Editing a nanobody against an enterococcal FAD/NAD(P)-binding protein

A phenylalanine on a short hydrophobic strand, with acidic residues nearby, marked the site in this study. The target was an FAD/NAD(P)-binding domain-containing protein from Enterococcus, possibly a single domain of it, and the binder was a nanobody. Every structure and binding verdict here came from computation rather than experiment.

Target sequence: MLLTRCKNYHLYQLSQTEQEIQKAKTREFGDRILVMGSCFLDCQVAVELAEQGKEVIIIERLDELLHDCLHSPMRAELMKRLEALVVLFYLETIIIKVEKDQVYLMNQENIKTSLTVDTIIVPKNYEFC

Starting nanobody: QVQLQESGGGLVQAGGSLRLSCAASGSPVGDNAMGWYRQAPGKEREFVAGINSRGNTIYADSVKGRFTISRDNAKNTVYLQMNSLKPEDTAVYYCAVSSRDRGSFPTFRRKDFAYWGQGTQVTVSS

Folding the sequences together gives this model.
Amino acid sequence: MLLTRCKNYHLYQLSQTEQEIQKAKTREFGDRILVMGSCFLDCQVAVELAEQGKEVIIIERLDELLHDCLHSPMRAELMKRLEALVVLFYLETIIIKVEKDQVYLMNQENIKTSLTVDTIIVPKNYEFC
Amino acid sequence: QVQLQESGGGLVQAGGSLRLSCAASGSPVGDNAMGWYRQAPGKEREFVAGINSRGNTIYADSVKGRFTISRDNAKNTVYLQMNSLKPEDTAVYYCAVSSRDRGSFPTFRRKDFAYWGQGTQVTVSS
């Protein structure tokens, strides 16, 4: 499932030692994952990663997650699954800077924070999601 | 239903410290995000600090390094330790607890907070 979905995503691995750079050729995600976007597919990827024991955080530039399925009965079930897996997300939030393994975020109220992240997952169609 | 009661405000000289407390009653709030906002006269209520259910904290730039938010789930209480206080910190400070309507997600936006206290005055003199 996850490998099939990887064709739709760019993966950005952060904070690599020489040994970690060599391991990156094996497509390892690390333990701390940031997913950009919260469309239905993005949230399914987040669930799959969280089920593998990854620490997953979603950021969403819009005011609503799962905005591509607001009227679907599957939306409520997916939201319940995200909560049970303790997937965190930040609404109306963008990445403003990345330095090594630190990702700096800012929301619509100009509140800034940083997260330690091993991999950023970006949908190839992020602009249209 | 959650009811919030702030305490610990008062008058302090610049450079001093205060610790605000916010006791929640009615329901446990350990699974919710909690935060502090403040409102100075003639200004809109602004974000000060937040803490989510996993213990991640966020601070407004103006207070980062000087203020510390923490929580004690056994006492159903959130705290704001305010050090190196400046006259610009003078405001009514409000405690807030998130709604679970948005999937218990810790975004720290004003609209994500459903429950608010009545506020406690902090006045920092020169």

Residues were numbered sequentially along each chain, not by an antibody scheme. The binder's CDR3 loop lay against the target strand from Leu88 to Leu91 and formed salt bridges with target Asp63, Glu83 and Glu92. CDR2 and the framework added contacts around target Val86 and Ile111. Each mutant was built on and compared with the template, the best design so far. All edits were to the binder, in CDR3 unless noted.

The first mutant was Gly103Asn/Thr107Ser. Gly103 had grazed target Glu83, while Thr107 had rested on target Tyr90 and Leu91. The prediction: no change in binding. Asn103 found no steady partner, and Ser107 kept only Tyr90. New packing by binder Phe105 and Phe108 may have offset the lost methyl group. The template was kept.

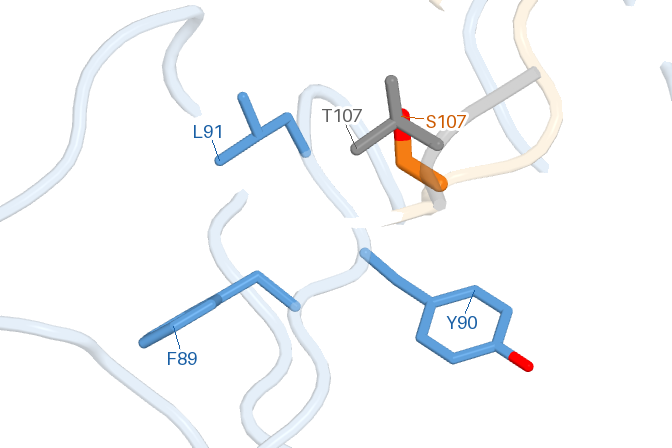
Thr107Ser near target Phe89, Tyr90 and Leu91, with the old side chain gray, the new one orange and target residues blue. Each close-up shows one of several predicted models, with close polar atoms joined by dashes; the description keeps to bonds found in a majority of the models.

Phe108Pro/Arg109Thr replaced a ring that brushed target Asn107, Glu109 and Ile111, and an arginine that paired with target Asp63 and Glu92. Introducing these edits brought a predicted decline in binding. The mutant could not be placed reliably on the target and was dropped. Either the lost charge or proline's backbone constraint could have been responsible.

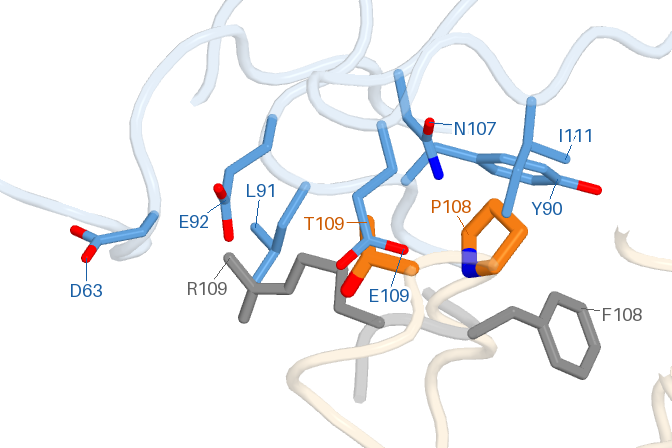
Phe108Pro/Arg109Thr near target Asp63, Glu92 and Ile111.

Thr107Tyr/Phe108Tyr put tyrosines in place of the threonine on target Tyr90 and Leu91 and its loosely engaged neighbor. Affinity was estimated to be close to that of the template, which stayed. Tyr107 made no lasting contact, whereas Tyr108 lay against target Tyr90, Asn107 and Ile111 and hydrogen-bonded to Thr93. Gain and loss may have cancelled.

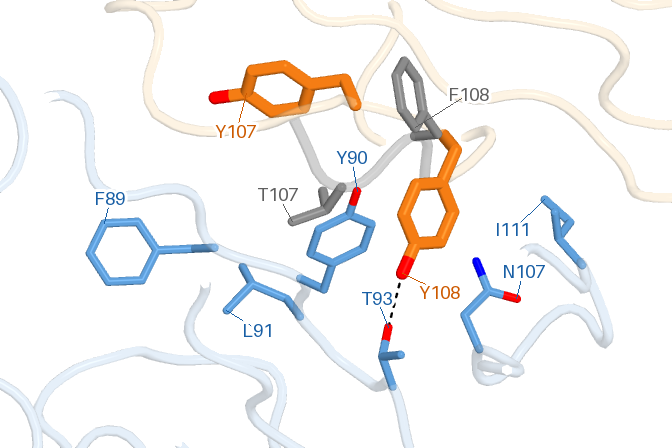
Thr107Tyr/Phe108Tyr near target Tyr90, Thr93 and Ile111.

Arg54Ser/Arg109Ser shortened both Arg109, the partner of target Asp63 and Glu92, and CDR2's Arg54, which had reached target Glu55, Val86 and Leu88. In predicted binding, this mutant underperformed the template and was discarded. No trustworthy pose emerged. Serine has neither the reach nor the charge for those salt bridges, though the two edits could not be separated.

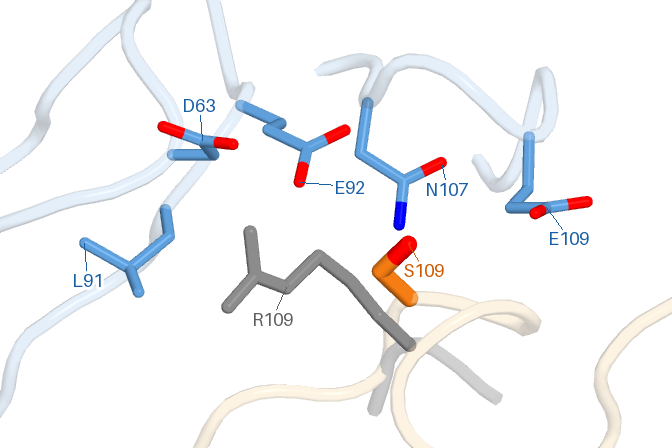
Arg109Ser near target Asp63, Leu91 and Glu92.

In Arg109Tyr/Arg110Leu, the arginine on target Asp63 and Glu92 changed along with its neighbor, whose backbone had hydrogen-bonded to target Glu109. Modeling suggested that the binder lost affinity, so the template stood. The binding mode was again uncertain. Leucine can still make a backbone bond, so the missing positive charge beside an acidic patch seemed the likelier cause.

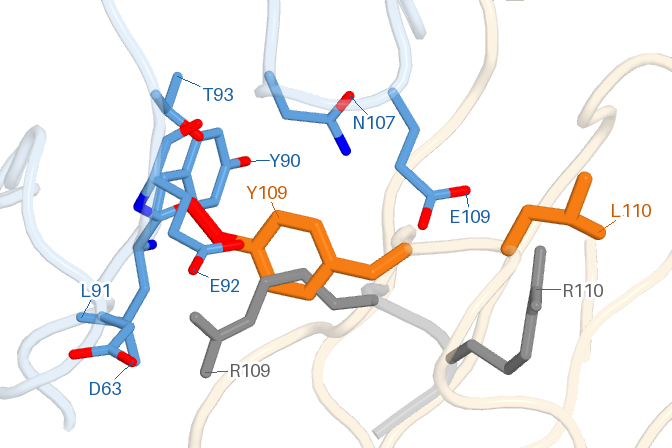
Arg109Tyr/Arg110Leu near target Asp63, Glu92 and Glu109.

Ser104Gly/Pro106Met altered a serine that skimmed target Glu83 and a proline that sat on target Leu88. The computed result: a better binder, and a new template. Both new residues made backbone-to-backbone hydrogen bonds with target Phe89. Gly104 also bonded to Glu83, and Met106 covered Leu88 and Tyr90. Proline lacks an amide hydrogen and glycine is flexible, so together the edits probably let the loop pair with the strand.

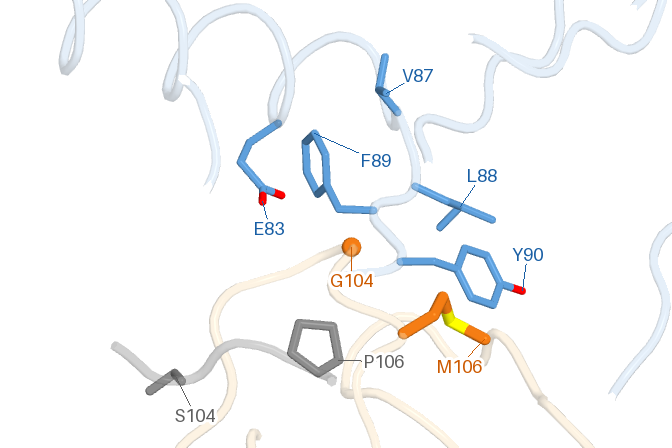
Ser104Gly/Pro106Met near target Glu83, Leu88, Phe89 and Tyr90, with the old binder laid onto the new pose.

Asp101Arg/Gly103Arg changed an aspartate with no regular partner and the glycine at the fringe of target Glu83. With these edits came a predicted improvement in binding, and both were carried forward. Arg101 remained unengaged, while Arg103 leaned on Glu83, whose salt bridge with binder Arg54 in the previous template disappeared. The contacts explained little, but a more positive loop plausibly suited the acidic surroundings.

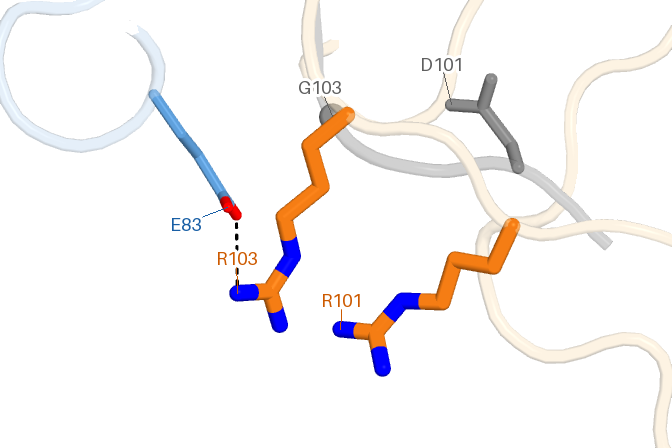
Asp101Arg/Gly103Arg near target Glu83.

Phe105Asn/Thr107Asn exchanged a ring lying among target Leu65, Met79, Phe89 and Leu91, and a threonine by then only glancing off the strand. Estimated affinity was higher than that of the template, which this mutant replaced. Asn105 kept only Phe89, but the binder's Asn107 hydrogen-bonded to the backbone of target Phe89 and Leu91 and nestled against Tyr90 and Leu91. An amide side chain both donates and accepts hydrogen bonds, which suits a strand edge and may have outweighed the lost packing.

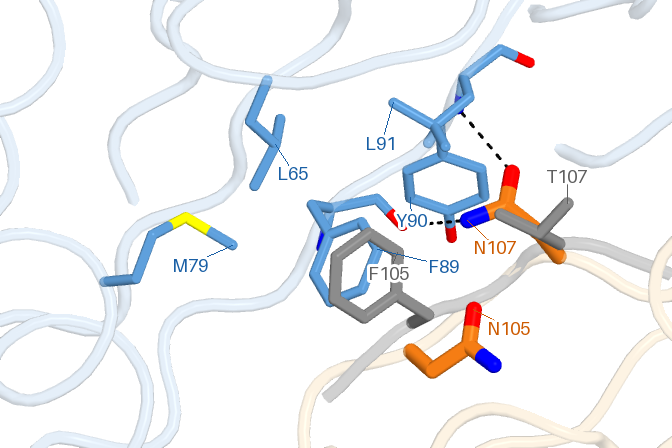
Phe105Asn/Thr107Asn near target Leu65, Phe89, Tyr90 and Leu91.

Asn105Asp/Arg109Lys made close chemical swaps at the asparagine on target Phe89 and the arginine on target Asp63 and Glu92. Predicted binding fell far short of the template's, and neither edit was kept. Asp105 still touched Phe89, and Lys109 held Glu92 but not Asp63. The binder's Asn107 also lost its bond to the Phe89 backbone. An added negative charge, lysine's smaller charged group, or both may have unsettled the loop.

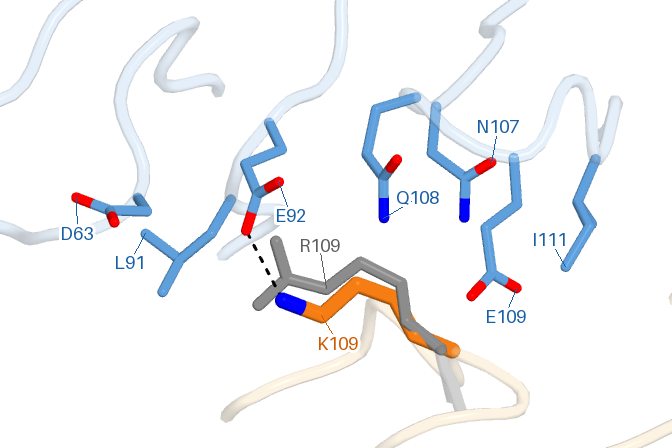
Arg109Lys near target Asp63, Glu92 and Glu109.

Arg102Ser, made alone, trimmed a side chain that had stretched across target Met79 and Phe89. Modeling suggested that the binder gained affinity, and this became the template. Ser102 stayed against Phe89 and hydrogen-bonded to target Glu83, while framework Tyr37 gained a hydrogen bond to target Glu109. A neutral polar group probably suited this partly hydrophobic spot better than a charge without a salt bridge.

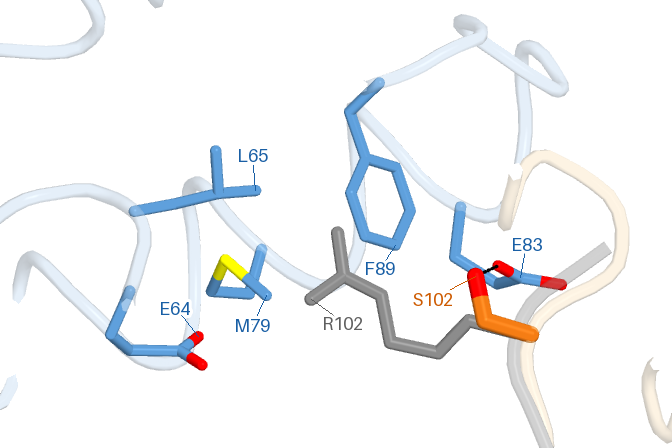
Arg102Ser near target Met79, Glu83 and Phe89.

Gly104Leu/Arg109Lys involved the glycine paired with the backbone of target Phe89 and the arginine bridging target Asp63 and Glu92. The prediction: a far worse binder, leaving the template in place. Leu104 kept the backbone bond and added packing from target Glu83 to Phe89, but Lys109 again missed Asp63, and binder Arg100 let go of target Glu64 and Phe89. Lysine was suspect, having appeared in the earlier large decline, though leucine may also have strained the loop.

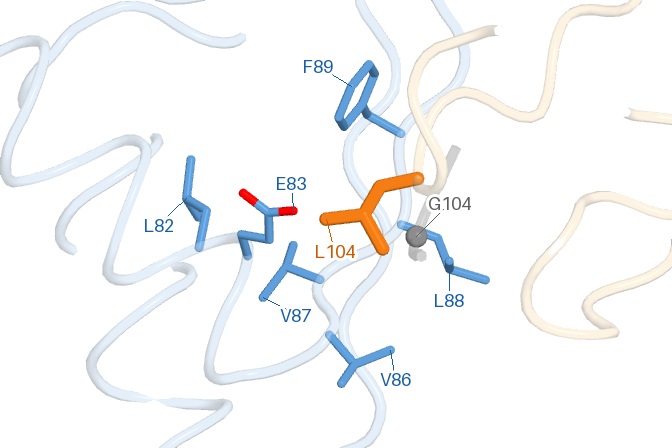
Gly104Leu near target Glu83, Val86, Leu88 and Phe89.

Lys111Arg modified the other binder residue paired with target Asp63 and Glu92. Introducing it gave no shift in predicted binding, and lysine was retained. Arg111 held Glu92, but both it and Arg109 lost Asp63. That contact was apparently dispensable, so its loss alone could not explain the Arg109Lys mutants.

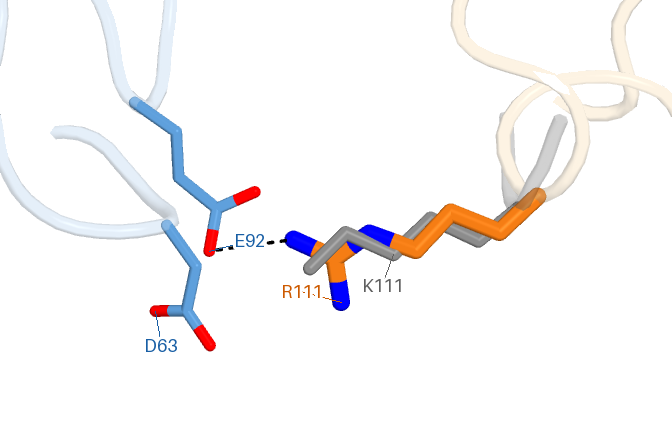
Lys111Arg near target Asp63 and Glu92.

Ser102Thr/Arg109Leu added a methyl group to the serine on target Glu83 and Phe89 and removed the charge facing target Asp63 and Glu92. Affinity was estimated to be far lower than the template's, and the mutant was set aside. The binder shifted on the target. Thr102 merely grazed Met79, and Leu109 touched target Glu92, Asn107 and Glu109 without any charge pairing. A hydrocarbon among carboxylates was a likely liability, although threonine may have contributed.

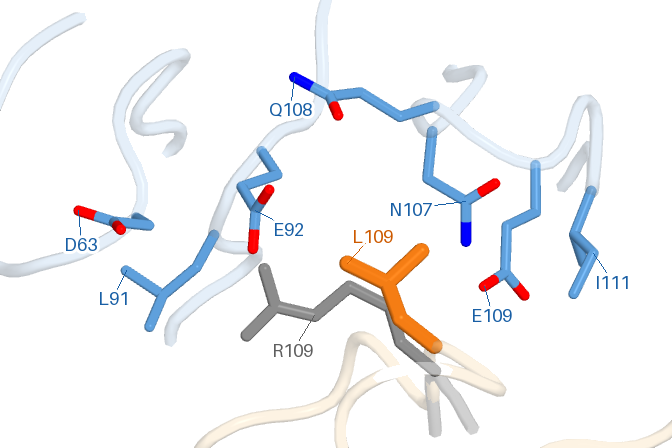
Arg109Leu near target Asp63, Glu92 and Glu109.

Arg109Ile changed only the arginine paired with target Asp63 and Glu92. In the model, it underperformed the template by a wide margin and was not adopted. Ile109 lay against target Asn107 and Glu109 with no salt bridges, and binder Asp112 ended up close to the like-charged target Glu92. Binder contacts from Tyr37, Arg100 and Asn107 were also lost. This isolated edit suggested that Arg109 both offset the local negative charge and steadied the wider interface.

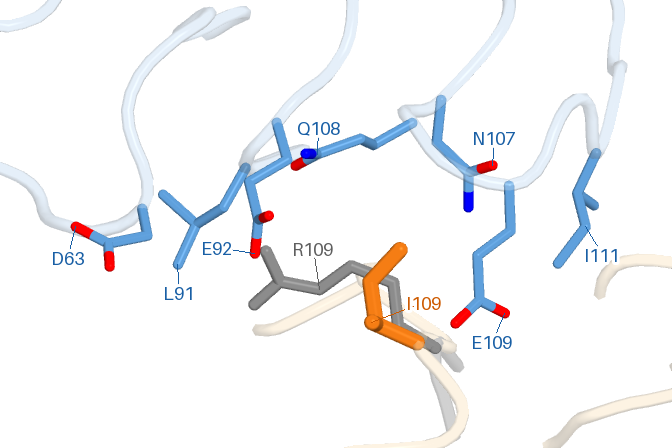
Arg109Ile near target Asp63, Glu92 and Asn107.

Ser102Tyr/Lys111Arg enlarged the serine on target Glu83 and Phe89 and the lysine on target Asp63 and Glu92. Modeling suggested that the binder retained its affinity, so the template was unchanged. Tyr102 spread over target Met79, Leu82, Glu83, Val87 and Phe89, hydrogen-bonding to the backbone of Leu82 and Val87. Arg111 behaved as before. Position 102 evidently had room for a large neutral residue, but the extra contact brought no predicted advantage.

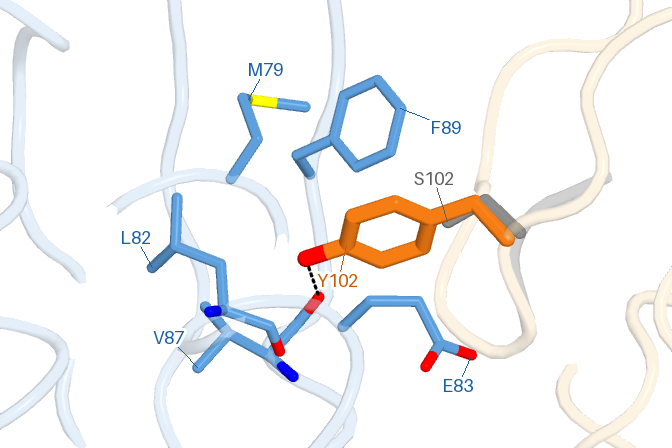
Ser102Tyr near target Met79, Leu82, Val87 and Phe89.

Ile58Val/Arg110Lys altered a CDR2 residue resting on target Thr113 and the arginine whose backbone bonded to target Glu109. The computed result: no change in binding, and no new template. Both contacts survived, presumably because valine could still reach Thr113 and the backbone bond did not need a particular side chain.

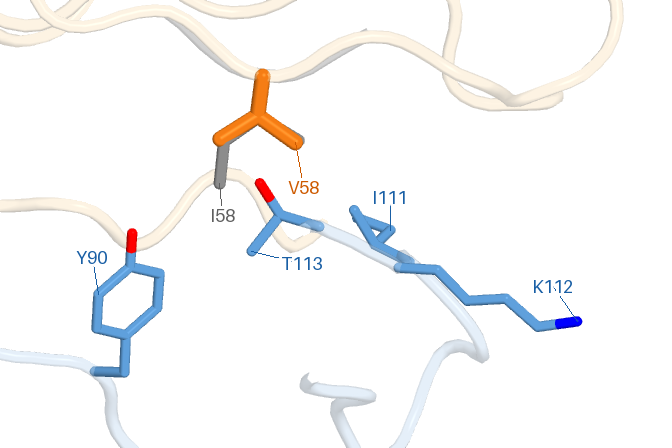
Ile58Val near target Ile111 and Thr113.

Arg100Val/Arg103Trp replaced arginines that had formed salt bridges with target Glu64 and Glu83, respectively. Introducing the pair produced a steep decline in predicted binding, and it was rejected. Val100 had no stable contact. Trp103 lay over target Met79, Leu82, Glu83 and Phe89, while binder Ser102 lost its contacts. Although binder Arg101 picked up Glu83, hydrophobic packing apparently could not repay the combined loss.

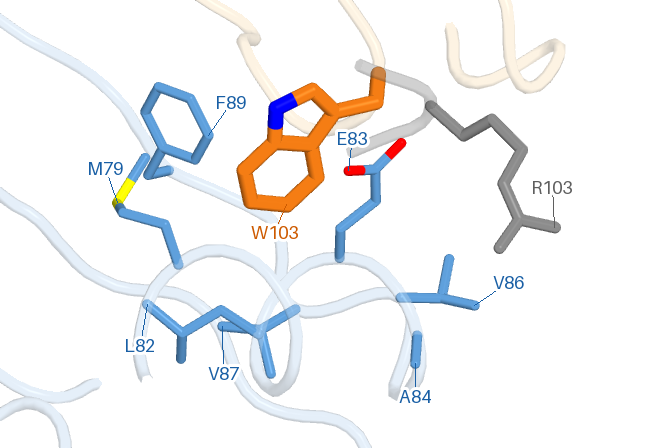
Arg103Trp near target Met79, Leu82, Glu83 and Phe89.

The best design overall was thus the template established by Arg102Ser, carrying Asp101Arg/Arg102Ser/Gly103Arg/Ser104Gly/Phe105Asn/Pro106Met/Thr107Asn. It was predicted to bind far better than the starting nanobody, with a confidently modeled interface.

Final nanobody: QVQLQESGGGLVQAGGSLRLSCAASGSPVGDNAMGWYRQAPGKEREFVAGINSRGNTIYADSVKGRFTISRDNAKNTVYLQMNSLKPEDTAVYYCAVSSRRSRGNMNFRRKDFAYWGQGTQVTVSS

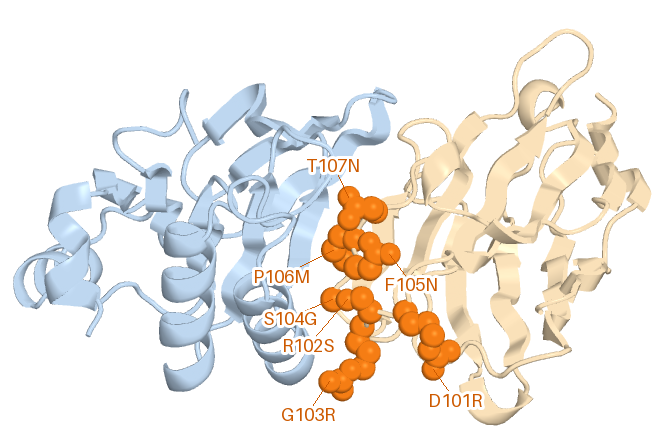
The final complex, with the target pale blue, the binder pale orange and side chains that differ from the start shown as orange spheres.

Against this target, the predictions favored a CDR3 that hydrogen-bonded along the strand around Phe89 and offered positive charge to the surrounding acids. On the binder, that meant flexible Gly104 and hydrophobic Met106 pairing with the target backbone, and the amide of Asn107 bonding beside them, with Asn105 against Phe89. These arrived in pairs, so their individual shares remained unknown. Position 102 did best with a neutral hydroxyl-bearing residue, serine or tyrosine.

The clearest preference was for binder Arg109, facing target Asp63 and Glu92: every mutant lacking it was predicted to bind worse, even those with lysine. Arg100 and Arg103 served target Glu64 and Glu83, while positions 110 and 111 accepted either lysine or arginine, and position 58 either isoleucine or valine. The predictions argued against trading the acid-facing arginines for hydrophobic residues, and against assuming that a bulkier side chain with more contacts would bind better.